# Side-chain chemistry at an antibody interface with a cytochrome c domain

The site considered here, on a cytochrome c domain-containing protein from Alcaligenaceae, poses a mixed chemical problem. Its loops are rich in glycine, alanine and proline, which offer little side-chain chemistry, while its helices set aliphatic residues beside charged ones. A binder, here an antibody Fv, must accommodate both surfaces. Every structure and binding outcome below is computed, and none is measured.

Target sequence: MKKYLAVAATCLFAVSGQAHADEQGKTLFASSAKPIACAVCHTLADAGSAGAIGPDLDELQPSKEQILKVMKEGMGAMPSFAQTLSDEERDAIATYVSSVAGQ

Starting Fv: VH: QVQLVQSGAEVKKPGASVKVSCKASGYTFTKHNIHWVRQAPGQGLEWIGYILPIIGFTYYNQKFKNRVTMTRDTSTSTAYMELSRLRSEDTAVYYCARLTVIPGTDVSFFDIWGQGTTLTVSS VL: DIQMTQSPSSLSASVGDRVTITCKASQSLYGFDDNYLNWYQQKPGKAPKLLIYAASTLQSGVPSRFSGSGSGTDFTLTISPVQAEDFATYYCQQTYRSNITFGAGTKLELK

The prefixes H: and L: mark the antibody's heavy and light chains, and unprefixed residues belong to the target. Numbering is sequential along each chain. Each step makes one change to the running best, initially the starting Fv.

## Light-chain loops around M75 and G76

Step 1 makes L:F32Q in CDR-L1, and predicted affinity decreases. The phenylalanine lies against L60, Q66, V70 and M75, whereas the glutamine variant cannot be placed reliably on the target. A polar amide is probably a poor substitute for a ring on this largely nonpolar patch.

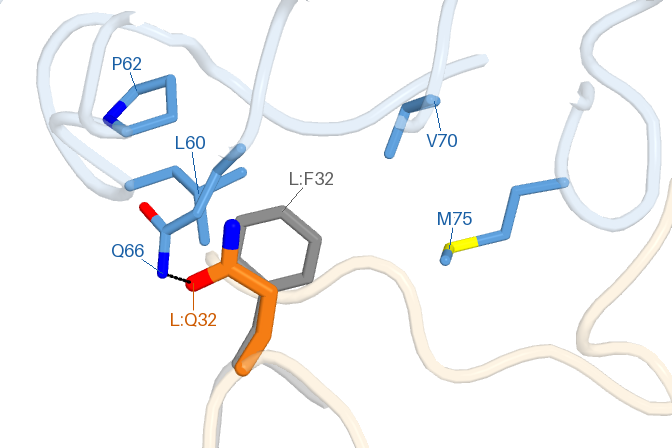
The change L:F32Q near L60, Q66, V70 and M75, with the old side chain gray, the new one orange and target residues blue. Only one of the repeated predictions is pictured each time, with dashes for its possible hydrogen bonds; some don't hold up in repeat predictions, and the text doesn't count them.

In step 2, the neighboring change L:D33G is inferior by the score. The aspartate has no stable target contact, and the glycine variant's binding geometry is uncertain, so contacts do not explain the result. Glycine may loosen the loop that presents L:F32.

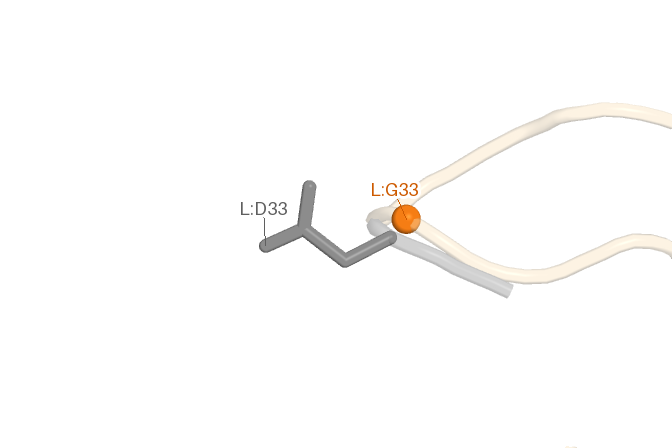
The change L:D33G, with no target residue near enough to be drawn.

Step 3, L:S98A in CDR-L3, leaves computed binding about level. Serine hydrogen-bonds to the M78 backbone; alanine instead touches A77 and forms a backbone-to-backbone hydrogen bond with G76. L:R97 also loses its proximity to the like-charged K69. These shifts may offset one another, and the running best keeps serine.

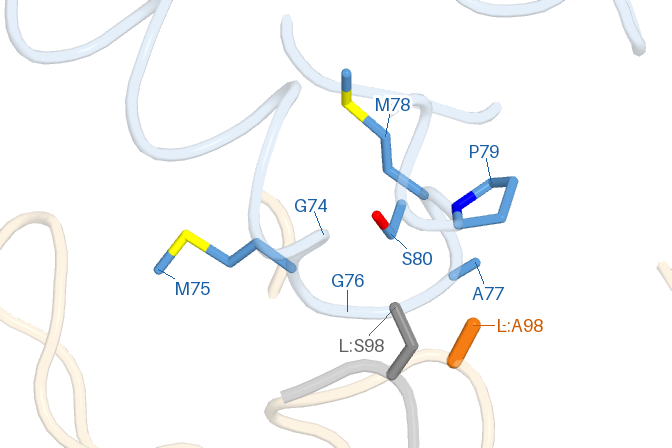
The change L:S98A beside the target loop from G74 to S80.

L:Y96L, in step 4, is expected to reduce affinity. This CDR-L3 tyrosine rests on M75 while its backbone hydrogen-bonds to that of G76. With leucine, no dependable complex emerges, suggesting that hydrophobicity alone cannot replace the ring's shape.

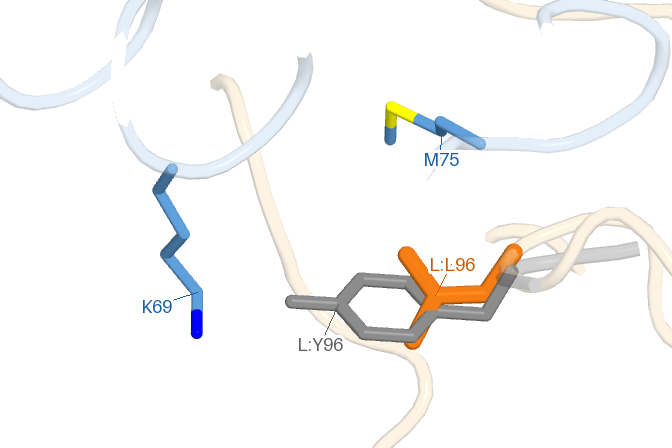
The change L:Y96L with K69 and M75.

## CDR-H2 at I53

Computed binding goes down with H:L52V in step 5. Leucine meets I53 in an aliphatic contact, while the valine variant has no well-defined placement. Valine is shorter and branches nearer the backbone, so it may fail to span the gap. The starting Fv remains the running best.

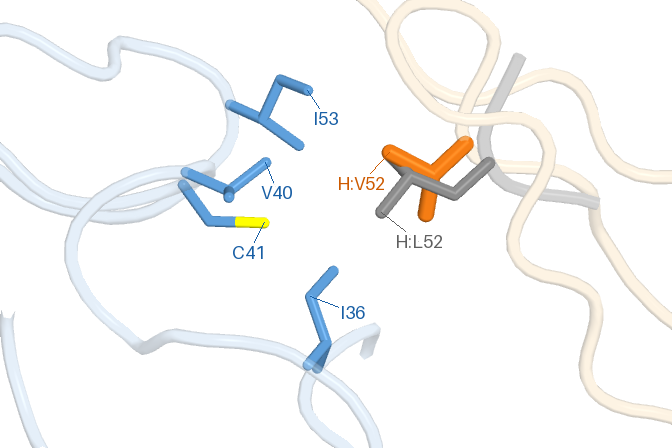
The change H:L52V among I36, V40, C41 and I53.

## CDR-L1 and the Q66–V70 helix

Step 6 introduces L:G31F, and predicted affinity increases greatly. Glycine makes no persistent contact, but phenylalanine lies across Q66, K69, V70 and M75, next to L:F32. The ring plausibly buries valine and methionine surface along with the methylene groups of glutamine and lysine, which are nonpolar despite their polar tips. This variant becomes the running best.

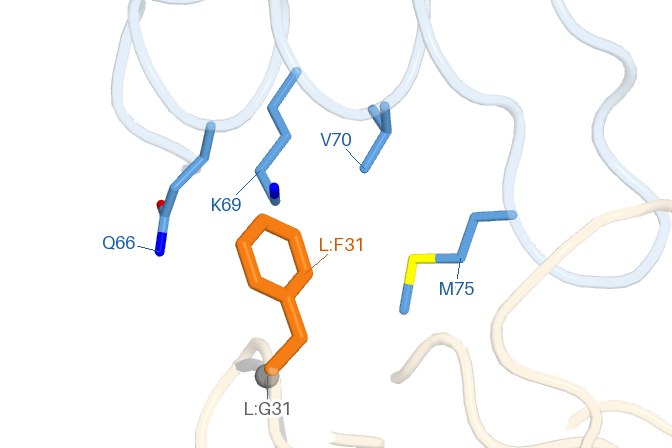
The change L:G31F with Q66, K69, V70 and M75.

At the same position, L:F31H in step 7 is far inferior by the score. The phenylalanine's contacts with the helix and M75 give way to an uncertain binding arrangement. Histidine is also aromatic, but smaller and more polar, so the patch appears to favor a hydrophobic ring. L:F31 stays.

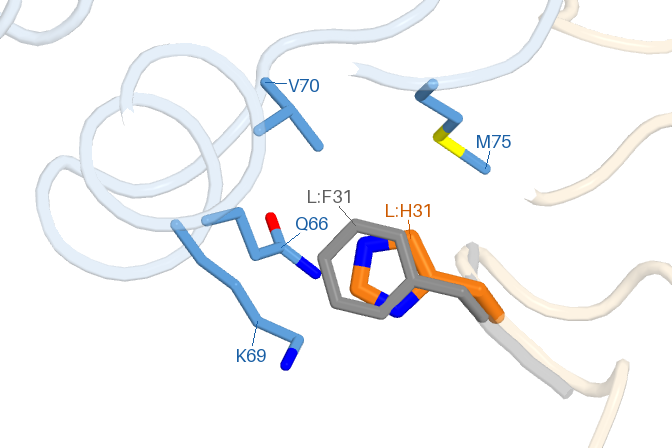
The change L:F31H with Q66, K69, V70 and M75.

## Heavy-chain loops around I53, E59 and A77

Step 8, H:G104N in CDR-H3, leaves predicted affinity essentially unchanged. Glycine only grazes P55, D56, E59 and L60. Asparagine settles against E59, and H:V101 gains contact with G54. The added packing may be offset by the cost of desolvating an amide, and the change is not carried forward.

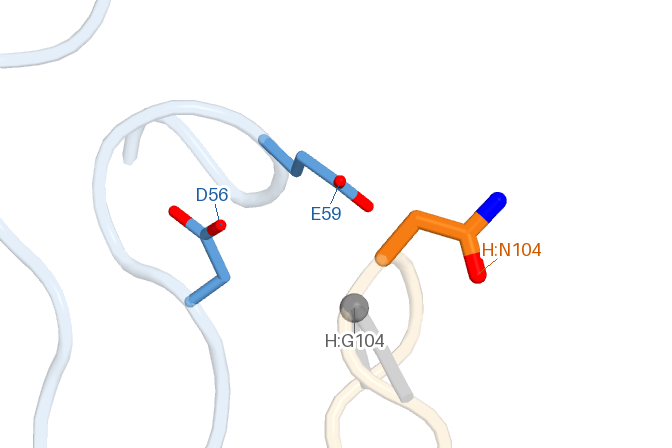
The change H:G104N near D56 and E59.

In step 9, H:Y50S in CDR-H2 is expected to hurt binding. Tyrosine both covers A77 and hydrogen-bonds to its backbone, whereas serine makes no lasting target contact. H:L99 picks up contact with A77, but H:F57 loses I36 and H:Y59 loses P79. The tyrosine may therefore help seat the rest of its loop.

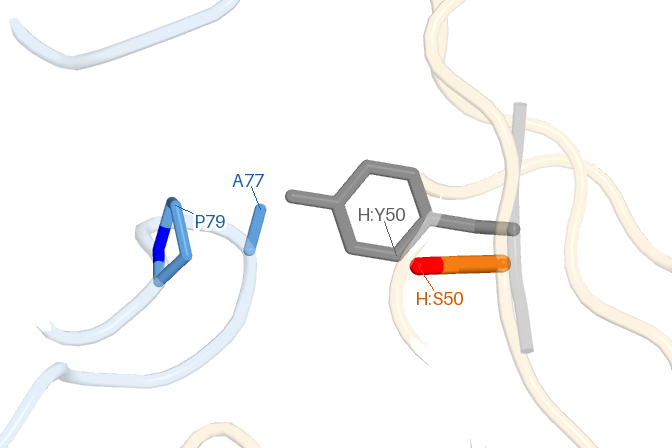
The change H:Y50S with A77 and P79.

Step 10 tests H:Y50L, and computed binding goes down sharply. Leucine's side chain cannot supply the hydrogen bond to A77, and the complex is no longer modelled with confidence. Since neither a short hydroxyl-bearing residue nor an aliphatic one substitutes, the position seems to need tyrosine's combination of reach, ring and hydroxyl. H:Y50 is retained.

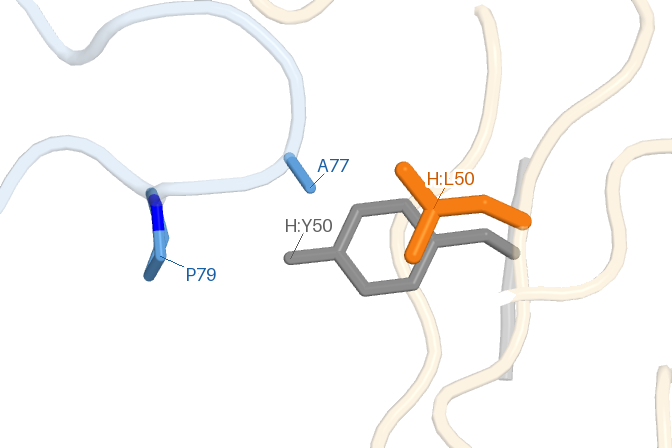
The change H:Y50L with A77 and P79.

Predicted affinity decreases in step 11 with H:I54W, also in CDR-H2. Isoleucine brushes V40 and I53, and tryptophan keeps only a marginal contact with V40. The bulky indole apparently finds no pocket to fill, and isoleucine stays.

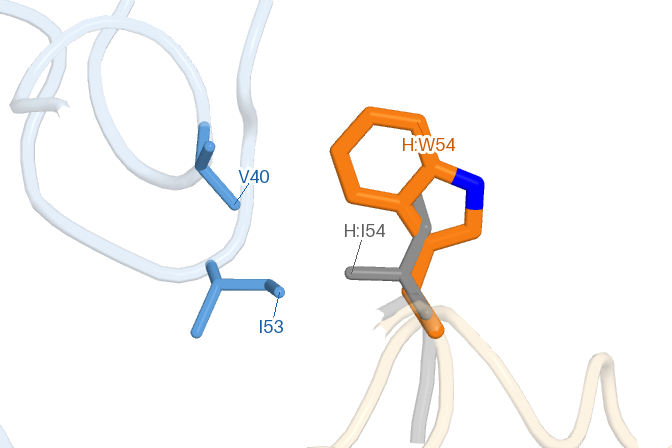
The change H:I54W near V40 and I53.

Step 12 makes H:N33S in CDR-H1, which is superior by the score. Asparagine lightly touches I53 and A77, and serine only skims I53. Elsewhere, H:V101 gains packing against G54 and P55, while L:S98 loses a hydrogen bond to the M75 backbone. The benefit may be indirect, with a smaller residue letting CDR-H3 settle closer. Serine joins the running best.

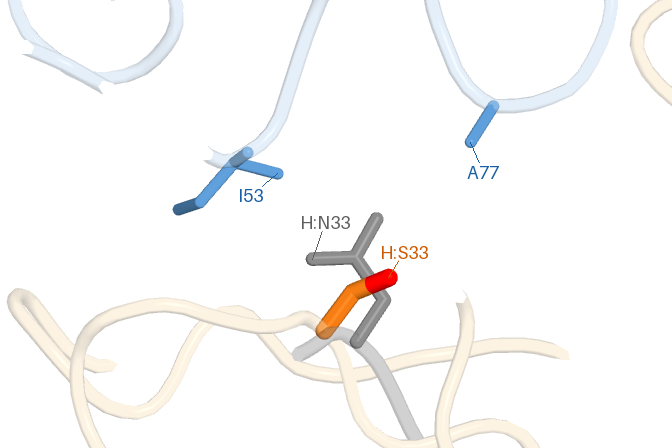
The change H:N33S with I53 and A77.

H:D106A in CDR-H3, the change in step 13, is expected to enhance affinity. Aspartate sits against P55 and M75 with no salt bridge to the target. Alanine keeps only the M75 contact, and the backbone hydrogen bond between L:T95 and G76 disappears. Removing a charge from nonpolar surroundings probably outweighs these losses, because a carboxylate is costly to strip of water. The change is carried forward.

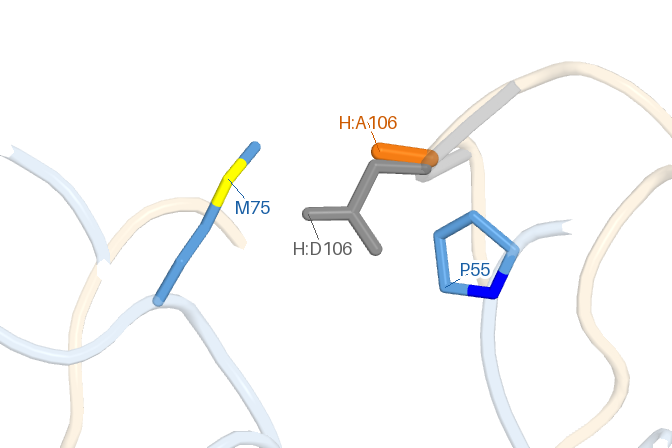
The change H:D106A with P55 and M75.

## Contacts at V40, E73 and I53

In step 14, H:I55V in CDR-H2 is comparable to the running best by the score. Isoleucine reaches I36 and V40, while valine holds only V40, and L:R97 loses a hydrogen bond to the G74 backbone. The shortening seems tolerable here, though the running best keeps isoleucine.

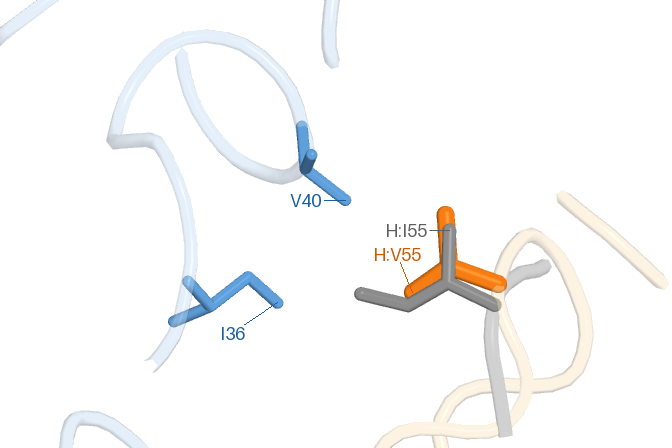
The change H:I55V with I36 and V40.

Computed binding holds roughly steady with L:R97K in step 15. This CDR-L3 arginine lies against E73, forms a salt bridge with it and hydrogen-bonds to the G74 backbone, but is also near the positive K69. Lysine keeps just the salt bridge, and H:F57 loses contact with P79. The shared positive charge may be what matters, or reduced repulsion may balance the lost contacts. Arginine is retained.

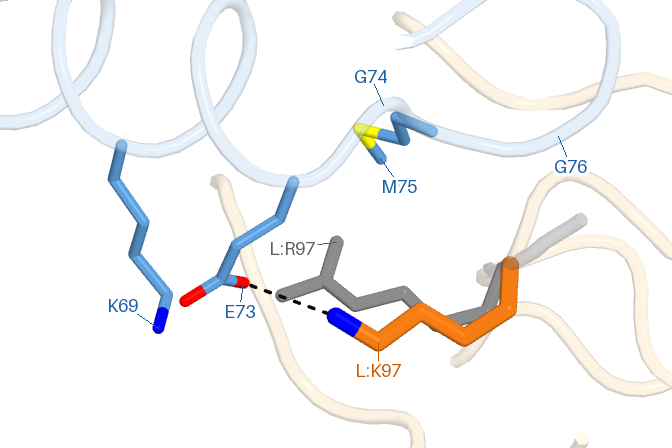
The change L:R97K near K69, E73, G74, M75 and G76.

Step 16 introduces H:S33R, and predicted affinity decreases. Where serine scarcely reaches I53, arginine hydrogen-bonds to its backbone and presses against both I53 and A77. These added contacts do not account for the outcome. Crowding or partial burial of the charge could, in keeping with serine also outranking the larger asparagine. H:S33 stays.

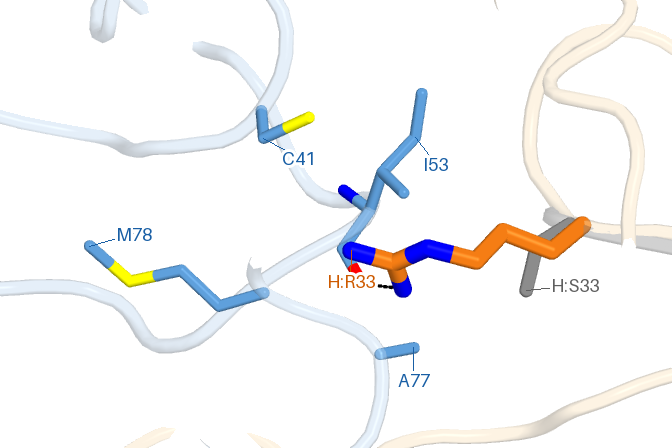
The change H:S33R among C41, I53, A77 and M78.

## The interface as a whole

The best design overall combines L:G31F, H:N33S and H:D106A. It is far superior to the starting Fv by the score, and its interface is predicted with confidence.

Final Fv: VH: QVQLVQSGAEVKKPGASVKVSCKASGYTFTKHSIHWVRQAPGQGLEWIGYILPIIGFTYYNQKFKNRVTMTRDTSTSTAYMELSRLRSEDTAVYYCARLTVIPGTAVSFFDIWGQGTTLTVSS VL: DIQMTQSPSSLSASVGDRVTITCKASQSLYFFDDNYLNWYQQKPGKAPKLLIYAASTLQSGVPSRFSGSGSGTDFTLTISPVQAEDFATYYCQQTYRSNITFGAGTKLELK

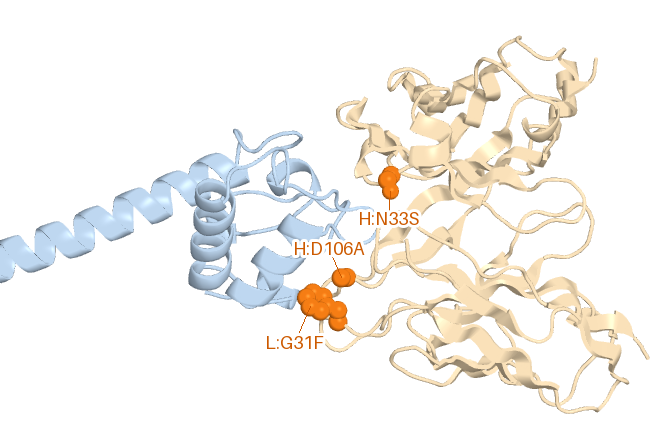
The whole final complex, with the target pale blue, the binder pale orange and the side chains that differ from the start shown as orange spheres.

The predictions favor a binder that surrounds M75 and the adjoining helix with hydrophobic rings. Phenylalanines at L:31 and L:32 cover Q66, V70 and M75, with tyrosine at L:96 also on the methionine. Beside them, H:106 is better served by a small, neutral alanine than by aspartate.

On the target's loops, the models favor tyrosine at H:50 to reach the A77 backbone, leucine at H:52 against I53, and a small residue such as serine at H:33. There is more latitude elsewhere: arginine or lysine at L:97 opposite E73, isoleucine or valine at H:55, serine or alanine at L:98, and glycine or asparagine at H:104.

The predictions argue against polar replacements for the CDR-L1 phenylalanines, leucine in place of H:Y50 or L:Y96, shorter side chains at H:50 or H:52, and glycine at L:33. They also disfavor tryptophan at H:54 and arginine at H:33, even though the latter adds contacts.